# Recognizing a strand edge with a minibinder

An exposed β-strand offers a partner backbone hydrogen bonds, but water competes for each of them. When the strand is rich in glycine and alanine, it also gives side chains little to grip. An 80-residue minibinder faced such an edge, flanked by charged residues, on a carboxypeptidase regulatory-like domain-containing protein from Planctomycetaceae. All structures and binding outcomes here were predicted by computer from modelled interfaces, and none was measured.

Target sequence: MGTVSGVLKIDNKEFSSGEIHLTSVDQGAGASANLTAGGAFQIDGKLPVGDYKVYITKPSLGDVPPSEDGNPELRQPLKDVAKKYQSEATTDKVVTVSEGANTLDVELTP

Starting binder: SAIEEIRKYAEENGFSFDYRYTEGPKTTILEMRIRKSKDSNSSRFFIIEVDNLVDVEAKLEEELRKKFEEIKEVIKDLLQ

Predicted structure:
Amino acid sequence: MGTVSGVLKIDNKEFSSGEIHLTSVDQGAGASANLTAGGAFQIDGKLPVGDYKVYITKPSLGDVPPSEDGNPELRQPLKDVAKKYQSEATTDKVVTVSEGANTLDVELTP
Amino acid sequence: SAIEEIRKYAEENGFSFDYRYTEGPKTTILEMRIRKSKDSNSSRFFIIEVDNLVDVEAKLEEELRKKFEEIKEVIKDLLQ
């Protein structure tokens, strides 16, 4: 079991929009966290040791109302995140969680 | 049903529980998410994928019973 926190960068720039997801490659389980200032994120609790696929989504607020002004950007994928990183099915980014404290430097390509 | 028992367990321990079914052409996917509160910056999630060629309802119920034990352990960890 390991704790997980870290920083997300895209093209060597801190990326602080949306939510980072870690999906276990072999357990049908995972965790997510909001990205904050400096691209920082922290997962609640401890994750099993192993490999996790990384993908990025819009904030998982569930309670964001449909845009009353019809703004399409509120309904579009993150435009600054390469499309392959926006879904578990397409991402090729994998990180490893080890026993103990994990501070992950997650870097995605443009 | 197992999904309602899982919801009850999570909510009785003070957690927010949400789930979603997605019916694809070949598989049905159930995703469950647990947060310490609706305003939490982090979540834990669980995914069950079932082949549409089987009795989907029965298979989901079976898999949910197994996943429930894992969810209990996650909730115990989050309560610490």
């Amino acid at each position: 079991m390991g704790t997980v926190s870290g920083v997300l960068k895209i093209d060597n720039k801190e990326f602080s929009s949306g939510e980072i997801h870690l999906t276990s490659v072999d357990q049908g389980a995972g965790a997510s966290a909001n990205l904050t200032a400096g691209g920082a994120f922290q997962i609640d609790g401890k994750l099993p040791v192993g490999d996790y696929k990384v993908y990025i989504t819009k904030p998982s607020l569930g309670d964001v109302p449909p845009s009353e002004d019809g703004n399409p950007e509120l309904r579009q994928p993150l435009k600054d995140v390469a499309k392959k990183y926006q879904s578990e099915a397409t991402t090729d980014k994998v990180v490893t969680v080890s026993e103990g404290a994990n501070t992950l430097d997650v870097e995605l390509t443009p | 049903s197992a999904i309602e028992e899982i919801r009850k367990y999570a909510e009785e321990n003070g957690f927010s529980f949400d789930y979603r079914y997605t019916e694809g052409p070949k598989t049905t996917i159930l995703e469950m998410r647990i947060r310490k509160s609706k305003d939490s910056n982090s979540s834990r999630f669980f995914i069950i994928e079932v082949d549409n060629l089987v009795d989907v309802e029965a298979k989901l119920e079976e898999e949910l019973r197994k996943k429930f034990e894992e969810i209990k352990e996650v909730i115990k960890d989050l309560l610490q």

The binder's third strand and the loop before it lay along this edge, with N41, S43, F45 and I47 pairing backbone to backbone with target N34, S32, G30 and G28, respectively. From the second strand, R35 formed a salt bridge with target E19, while K67, D77 and L78 reached over from the second helix. Each candidate was compared with the reference, the best design so far, initially this one.

## R35G/K36D/S42L/K67V

The swaps R35G/K36D/S42L/K67V were expected to reduce affinity sharply. No reliable complex emerged, so only the old contacts offered clues. R35 had paired with target E19, K36 had rested against target D44, and S42 and K67 had hydrogen-bonded to target backbone. The new side chains could make none of those bonds, and aspartate may have repelled target D44.

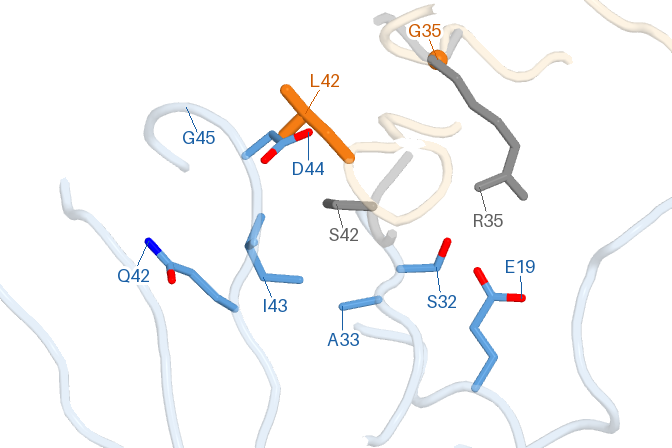
S42L and R35G, laid onto the reference pose near target E19, S32 and D44, with old side chains gray, new ones orange and target residues blue. Only one of the repeated predictions is pictured each time, with dashes for its possible hydrogen bonds; a bond that most other predictions lack is treated as absent in the text.

## R35H/F45M/D77Y/L78P

Lower affinity was predicted for R35H/F45M/D77Y/L78P. H35 lay against target L61, leaving binder R33 to take over the salt bridge with target E19. M45 kept the backbone bond to target G30 but covered less surface than phenylalanine. Y77 and P78 gave up the helix's contacts with target K46 and D44, and proline may also have frayed that helix.

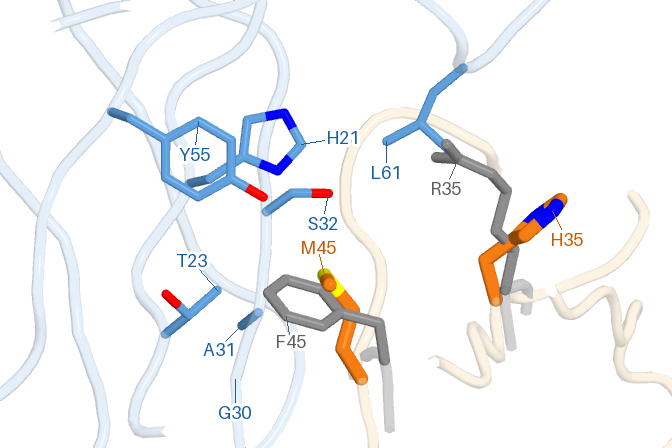
F45M and R35H, with target T23, G30, A31 and L61.

## S43T/F46V/E70Q/L78R

For S43T/F46V/E70Q/L78R, the expected loss of affinity was large. T43 preserved the backbone pairing with target S32 but lost serine's additional hydrogen bond. V46 no longer packed against target A29, R78 only grazed target D44, and position 70 remained peripheral. The bridge from binder R35 to target E19 also disappeared, so several losses may have added up.

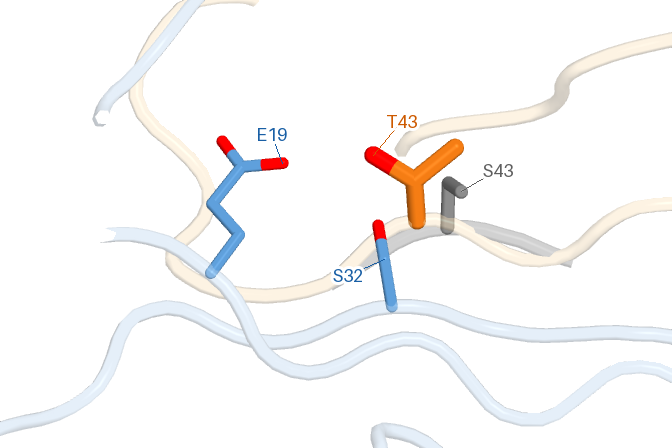
S43T beside target E19 and S32.

## S42R/L78K

The pair S42R/L78K was expected to reduce affinity greatly, and the binder could not be placed with confidence. S42 had nestled among target A33, I43 and D44, bonding to the backbone of target S32 and D44. Arginine, like leucine earlier, was probably too large for that niche, although replacing L78, which had leaned on target D44, could also have mattered.

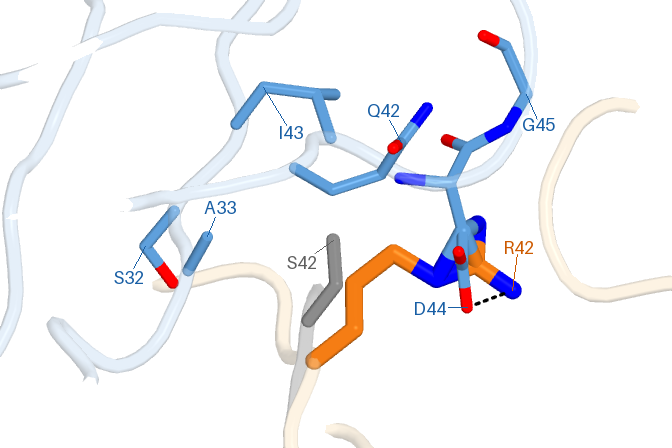
S42R among target S32, A33, I43 and D44.

## K36M/S43D/K67L/D77E

Predicted affinity fell steeply with K36M/S43D/K67L/D77E. The bound arrangement was too uncertain to interpret. In the reference, K36 and D77 had touched target D44 and K46, and K67 had bonded to the backbone of target Q27 and G28, which a leucine side chain cannot do. D43, replacing a serine bonded to target S32, may have brought negative charge too near target E19.

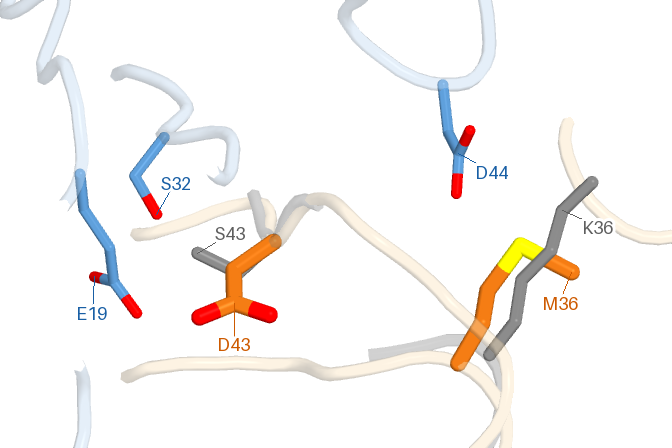
S43D and K36M, with target E19, S32 and D44.

## R33I/R44Q/E70R

The candidate R33I/R44Q/E70R was expected to bind far more weakly. I33 lost the hydrogen bond to target S32. Q44 retained arginine's bonds to the backbone of target D44 and K46, but not its packing against target A31 and L47. Binder R35 also parted from target E19. New contacts from R70 to target M1 and P48 apparently did not compensate.

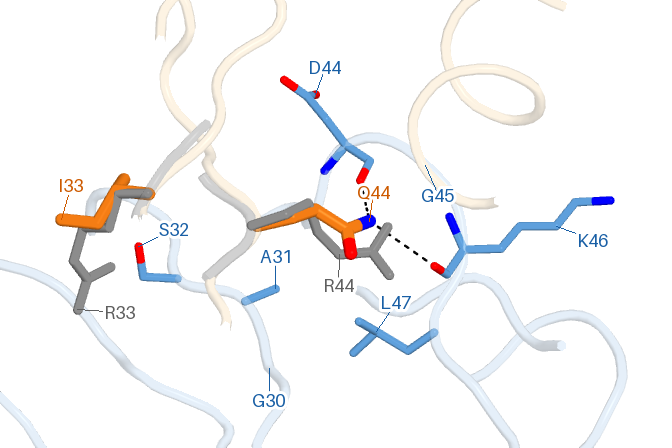
R44Q and R33I near target A31, S32, D44, K46 and L47.

## E31R/F45I/E49K

The swaps E31R/F45I/E49K were expected to enhance affinity, and this candidate became the reference. Neither glutamate had made a lasting contact. Now R31 formed a salt bridge with target E88 and a hydrogen bond with target Y55, while K49 lay against target V25. I45 lost the ring's contacts with target T23 and A29 but stayed on target G30 and A31. Better charge matching and isoleucine's preference for strands were both plausible causes, though their shares could not be separated.

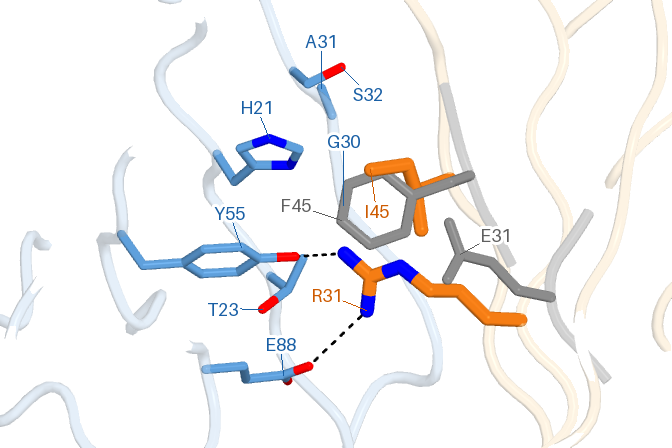
F45I and E31R, with target G30, A31, Y55 and E88.

## R35K/N41H/F46V

With R35K/N41H/F46V, affinity was expected to decline. Lysine preserved the charge at position 35 but not the salt bridge to target E19, perhaps for lack of reach. H41 kept the backbone pairing with target N34, while its other bonding shifted to target Q42 and D44. Position 46 only brushed target G28 before and after.

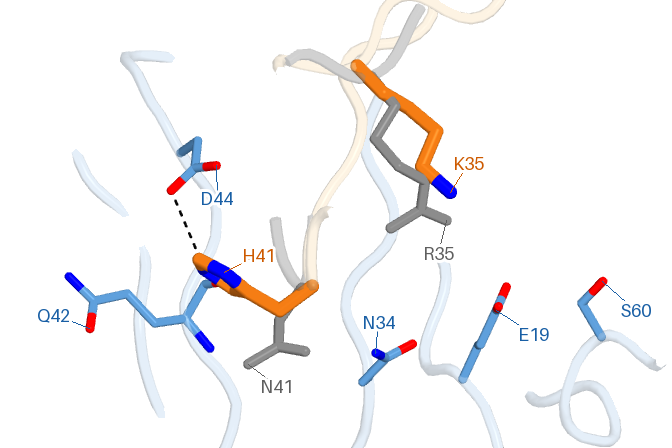
N41H and R35K near target E19, N34, Q42 and D44.

## S40W/I47P

A reduction in affinity was predicted for S40W/I47P. Proline still packed near target G28 but lost the backbone bond to it, as might be expected of a residue with no amide hydrogen. W40 exchanged serine's bond to target D44 for a backbone bond to target N34 and contact with target G62 and D63, while binder N41 lost part of its hold on target N34.

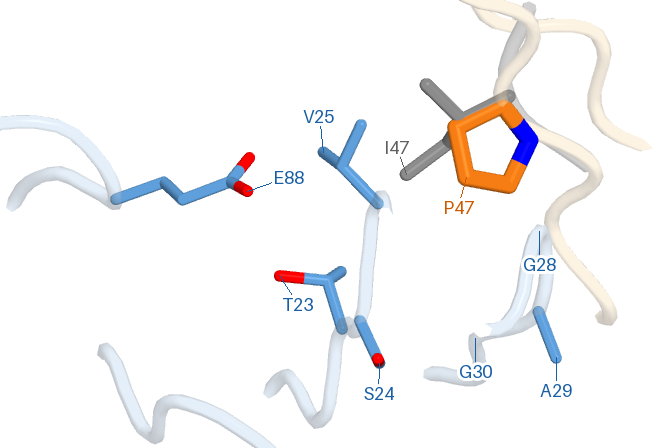
I47P beside target V25, G28 and A29.

## S37T/R44M

The pair S37T/R44M was expected to enhance affinity, and both swaps were carried forward. Loop position 37 made no persistent contact in either form. R44 had hydrogen-bonded to the backbone of target D44 and K46, whereas M44 settled against target A31 and G45. A flexible nonpolar chain may have suited this patch by covering it without the cost of stripping water from a charge.

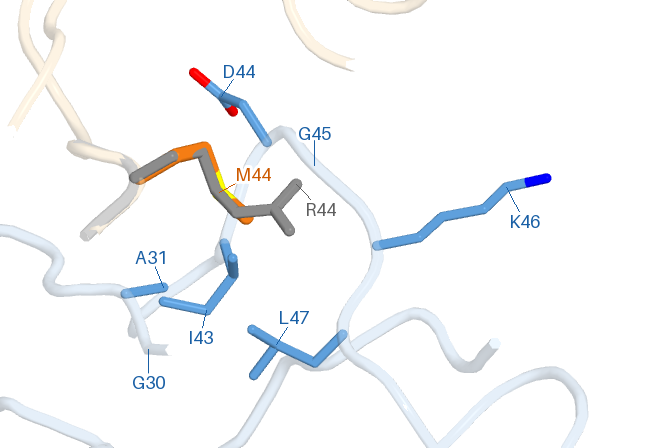
R44M among target A31, D44, G45 and K46.

## R31K/R33K/I47L/L78M

Expected affinity was essentially unchanged by R31K/R33K/I47L/L78M, so the reference stood. K31 traded the salt bridge with target E88 for a hydrogen bond to target Y55, and K33 skimmed target S60. L47 maintained the backbone bond to target G28, and M78 spread from target D44 onto G45. Gains elsewhere, including a salt bridge from binder D77 to target K46, may have balanced the loss.

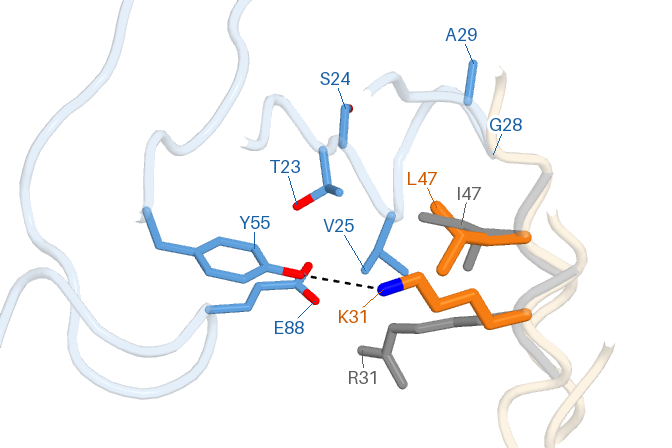
I47L and R31K, with target G28, A29, Y55 and E88.

## K67M/L78F

The candidate K67M/L78F was expected to lose a great deal of affinity. Methionine could not reproduce lysine's hydrogen bond to the backbone of target G28. F78 touched target D44 and G45, as M78 had in the preceding, neutral candidate. That made the missing lysine the likelier cause, though a poorly fitting ring could not be excluded.

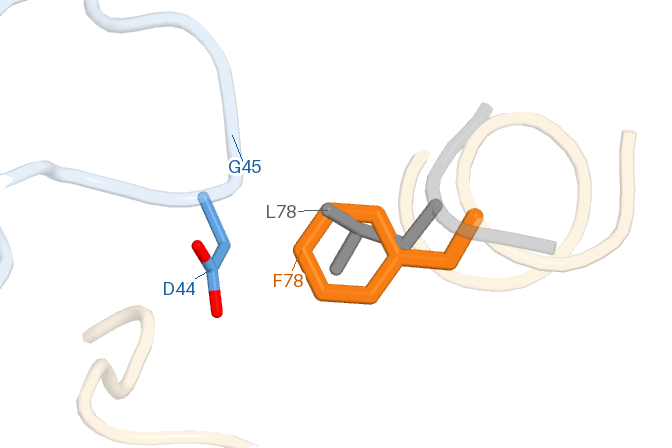
L78F beside target D44 and G45.

## S40G/V50I/A58K/V74T

Enhanced affinity was predicted for S40G/V50I/A58K/V74T, which became the reference. The contacts explained little. G40, in the loop, scarcely reached target N34, and strand residue I50 and helix residues K58 and T74 made no stable contact, like their predecessors. Binder M44 did gain packing against target L47, possibly through a subtle change in how the binder sat.

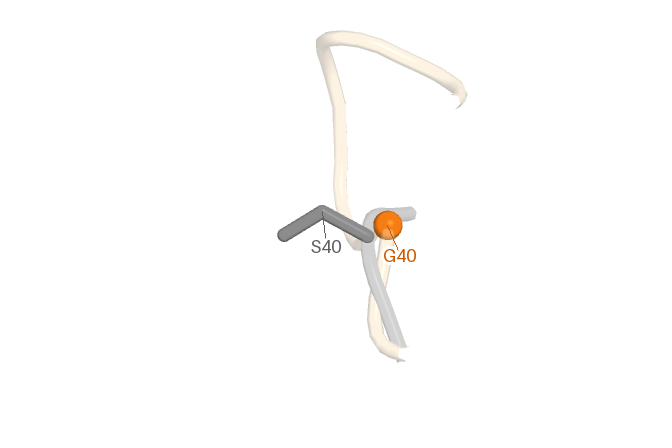
S40G, with no target residue near enough to be drawn.

## M44R/K49R

The swaps M44R/K49R were expected to reduce affinity. R44 recovered its bonds to the backbone of target D44 and K46 but surrendered methionine's packing against target A31, G45 and L47. R49 stayed on target V25 and added a salt bridge to target D26. A decline despite that addition strengthened the inference that nonpolar packing served position 44 better than hydrogen bonding.

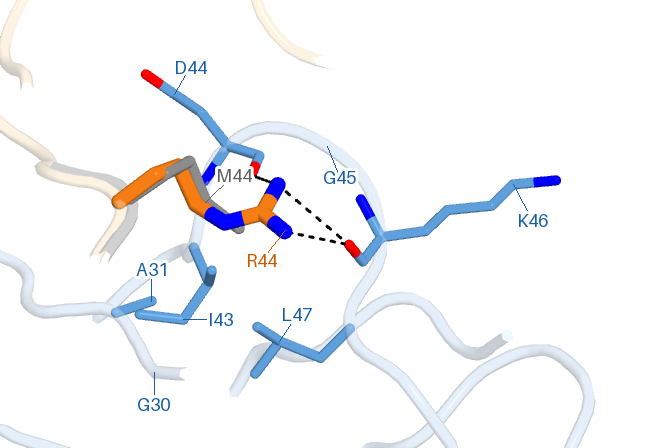
M44R near target A31, D44, G45, K46 and L47.

## E12N/E62R/L64I

Predicted affinity held steady with E12N/E62R/L64I, and these swaps were not retained. All were at helix positions that did not engage the target before or after. A salt bridge appeared between binder R20 and target E88, without evident net benefit.

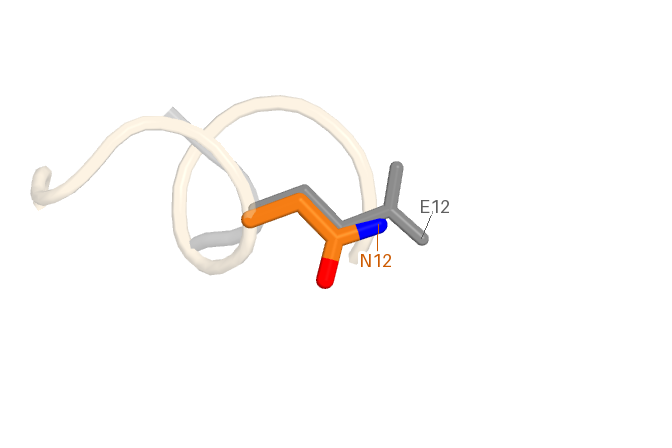
E12N, with no target residue within drawing distance.

## N41H/M44Y

For N41H/M44Y, a large reduction in affinity was expected. H41 rested on target D44 and this time lost the backbone pairing with target N34. Y44 packed against target A31, I43 and G45 and bonded to nearby backbone, but no longer touched target L47. Binder I45 also lost contact with target A31. The rigid ring may have pried at the paired strands, although histidine could have shared the blame.

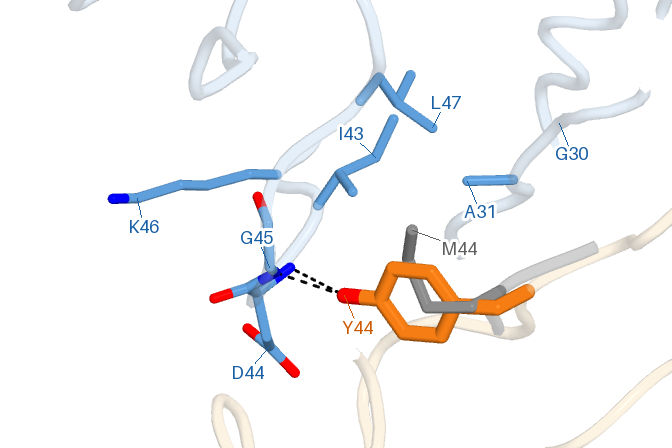
M44Y among target A31, I43, G45 and L47.

## The resulting design

The best design combined E31R/F45I/E49K, S37T/R44M and S40G/V50I/A58K/V74T. Its predicted affinity was far higher than that of the starting binder, and its interface was modelled with confidence.

Final sequence: SAIEEIRKYAEENGFSFDYRYTEGPKTTILRMRIRKTKDGNSSMIFIIKIDNLVDVEKKLEEELRKKFEEIKETIKDLLQ

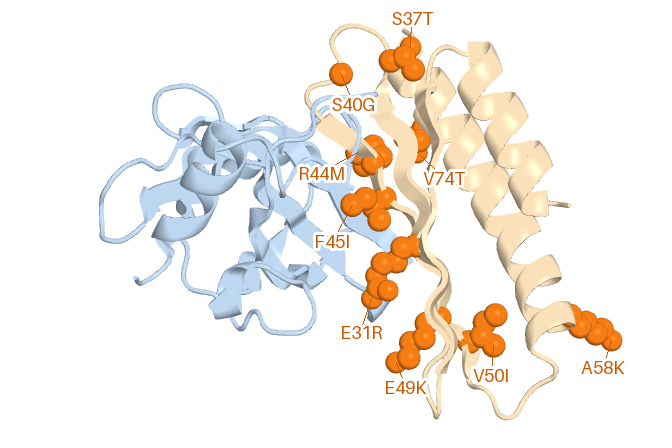
The whole final complex, with the target pale blue, the binder pale orange and side chains that differ from the start as orange spheres.

## What this target asked of a binder

The predictions favored intact backbone pairing from binder positions 41, 43, 45 and 47 to target N34, S32, G30 and G28. Along that stretch, they favored asparagine at 41, small hydrogen-bonding serines at 42 and 43, flexible nonpolar methionine at 44, and aliphatic residues at 45 and 47. Around it, they favored arginines at 31 and 35 to reach target E88 and E19, lysine at 49 against target V25, lysine at 67 to bond with the backbone of target G28, and leucine or methionine at 78 against target D44.

Because swaps always came in groups, each preference remained an inference. With that caution, the predictions argued against bulk at binder position 42, histidine at 41, polar or aromatic residues at 44, proline in the pairing strand, shorter side chains at 35, nonpolar ones at 67 and positive charge at 78.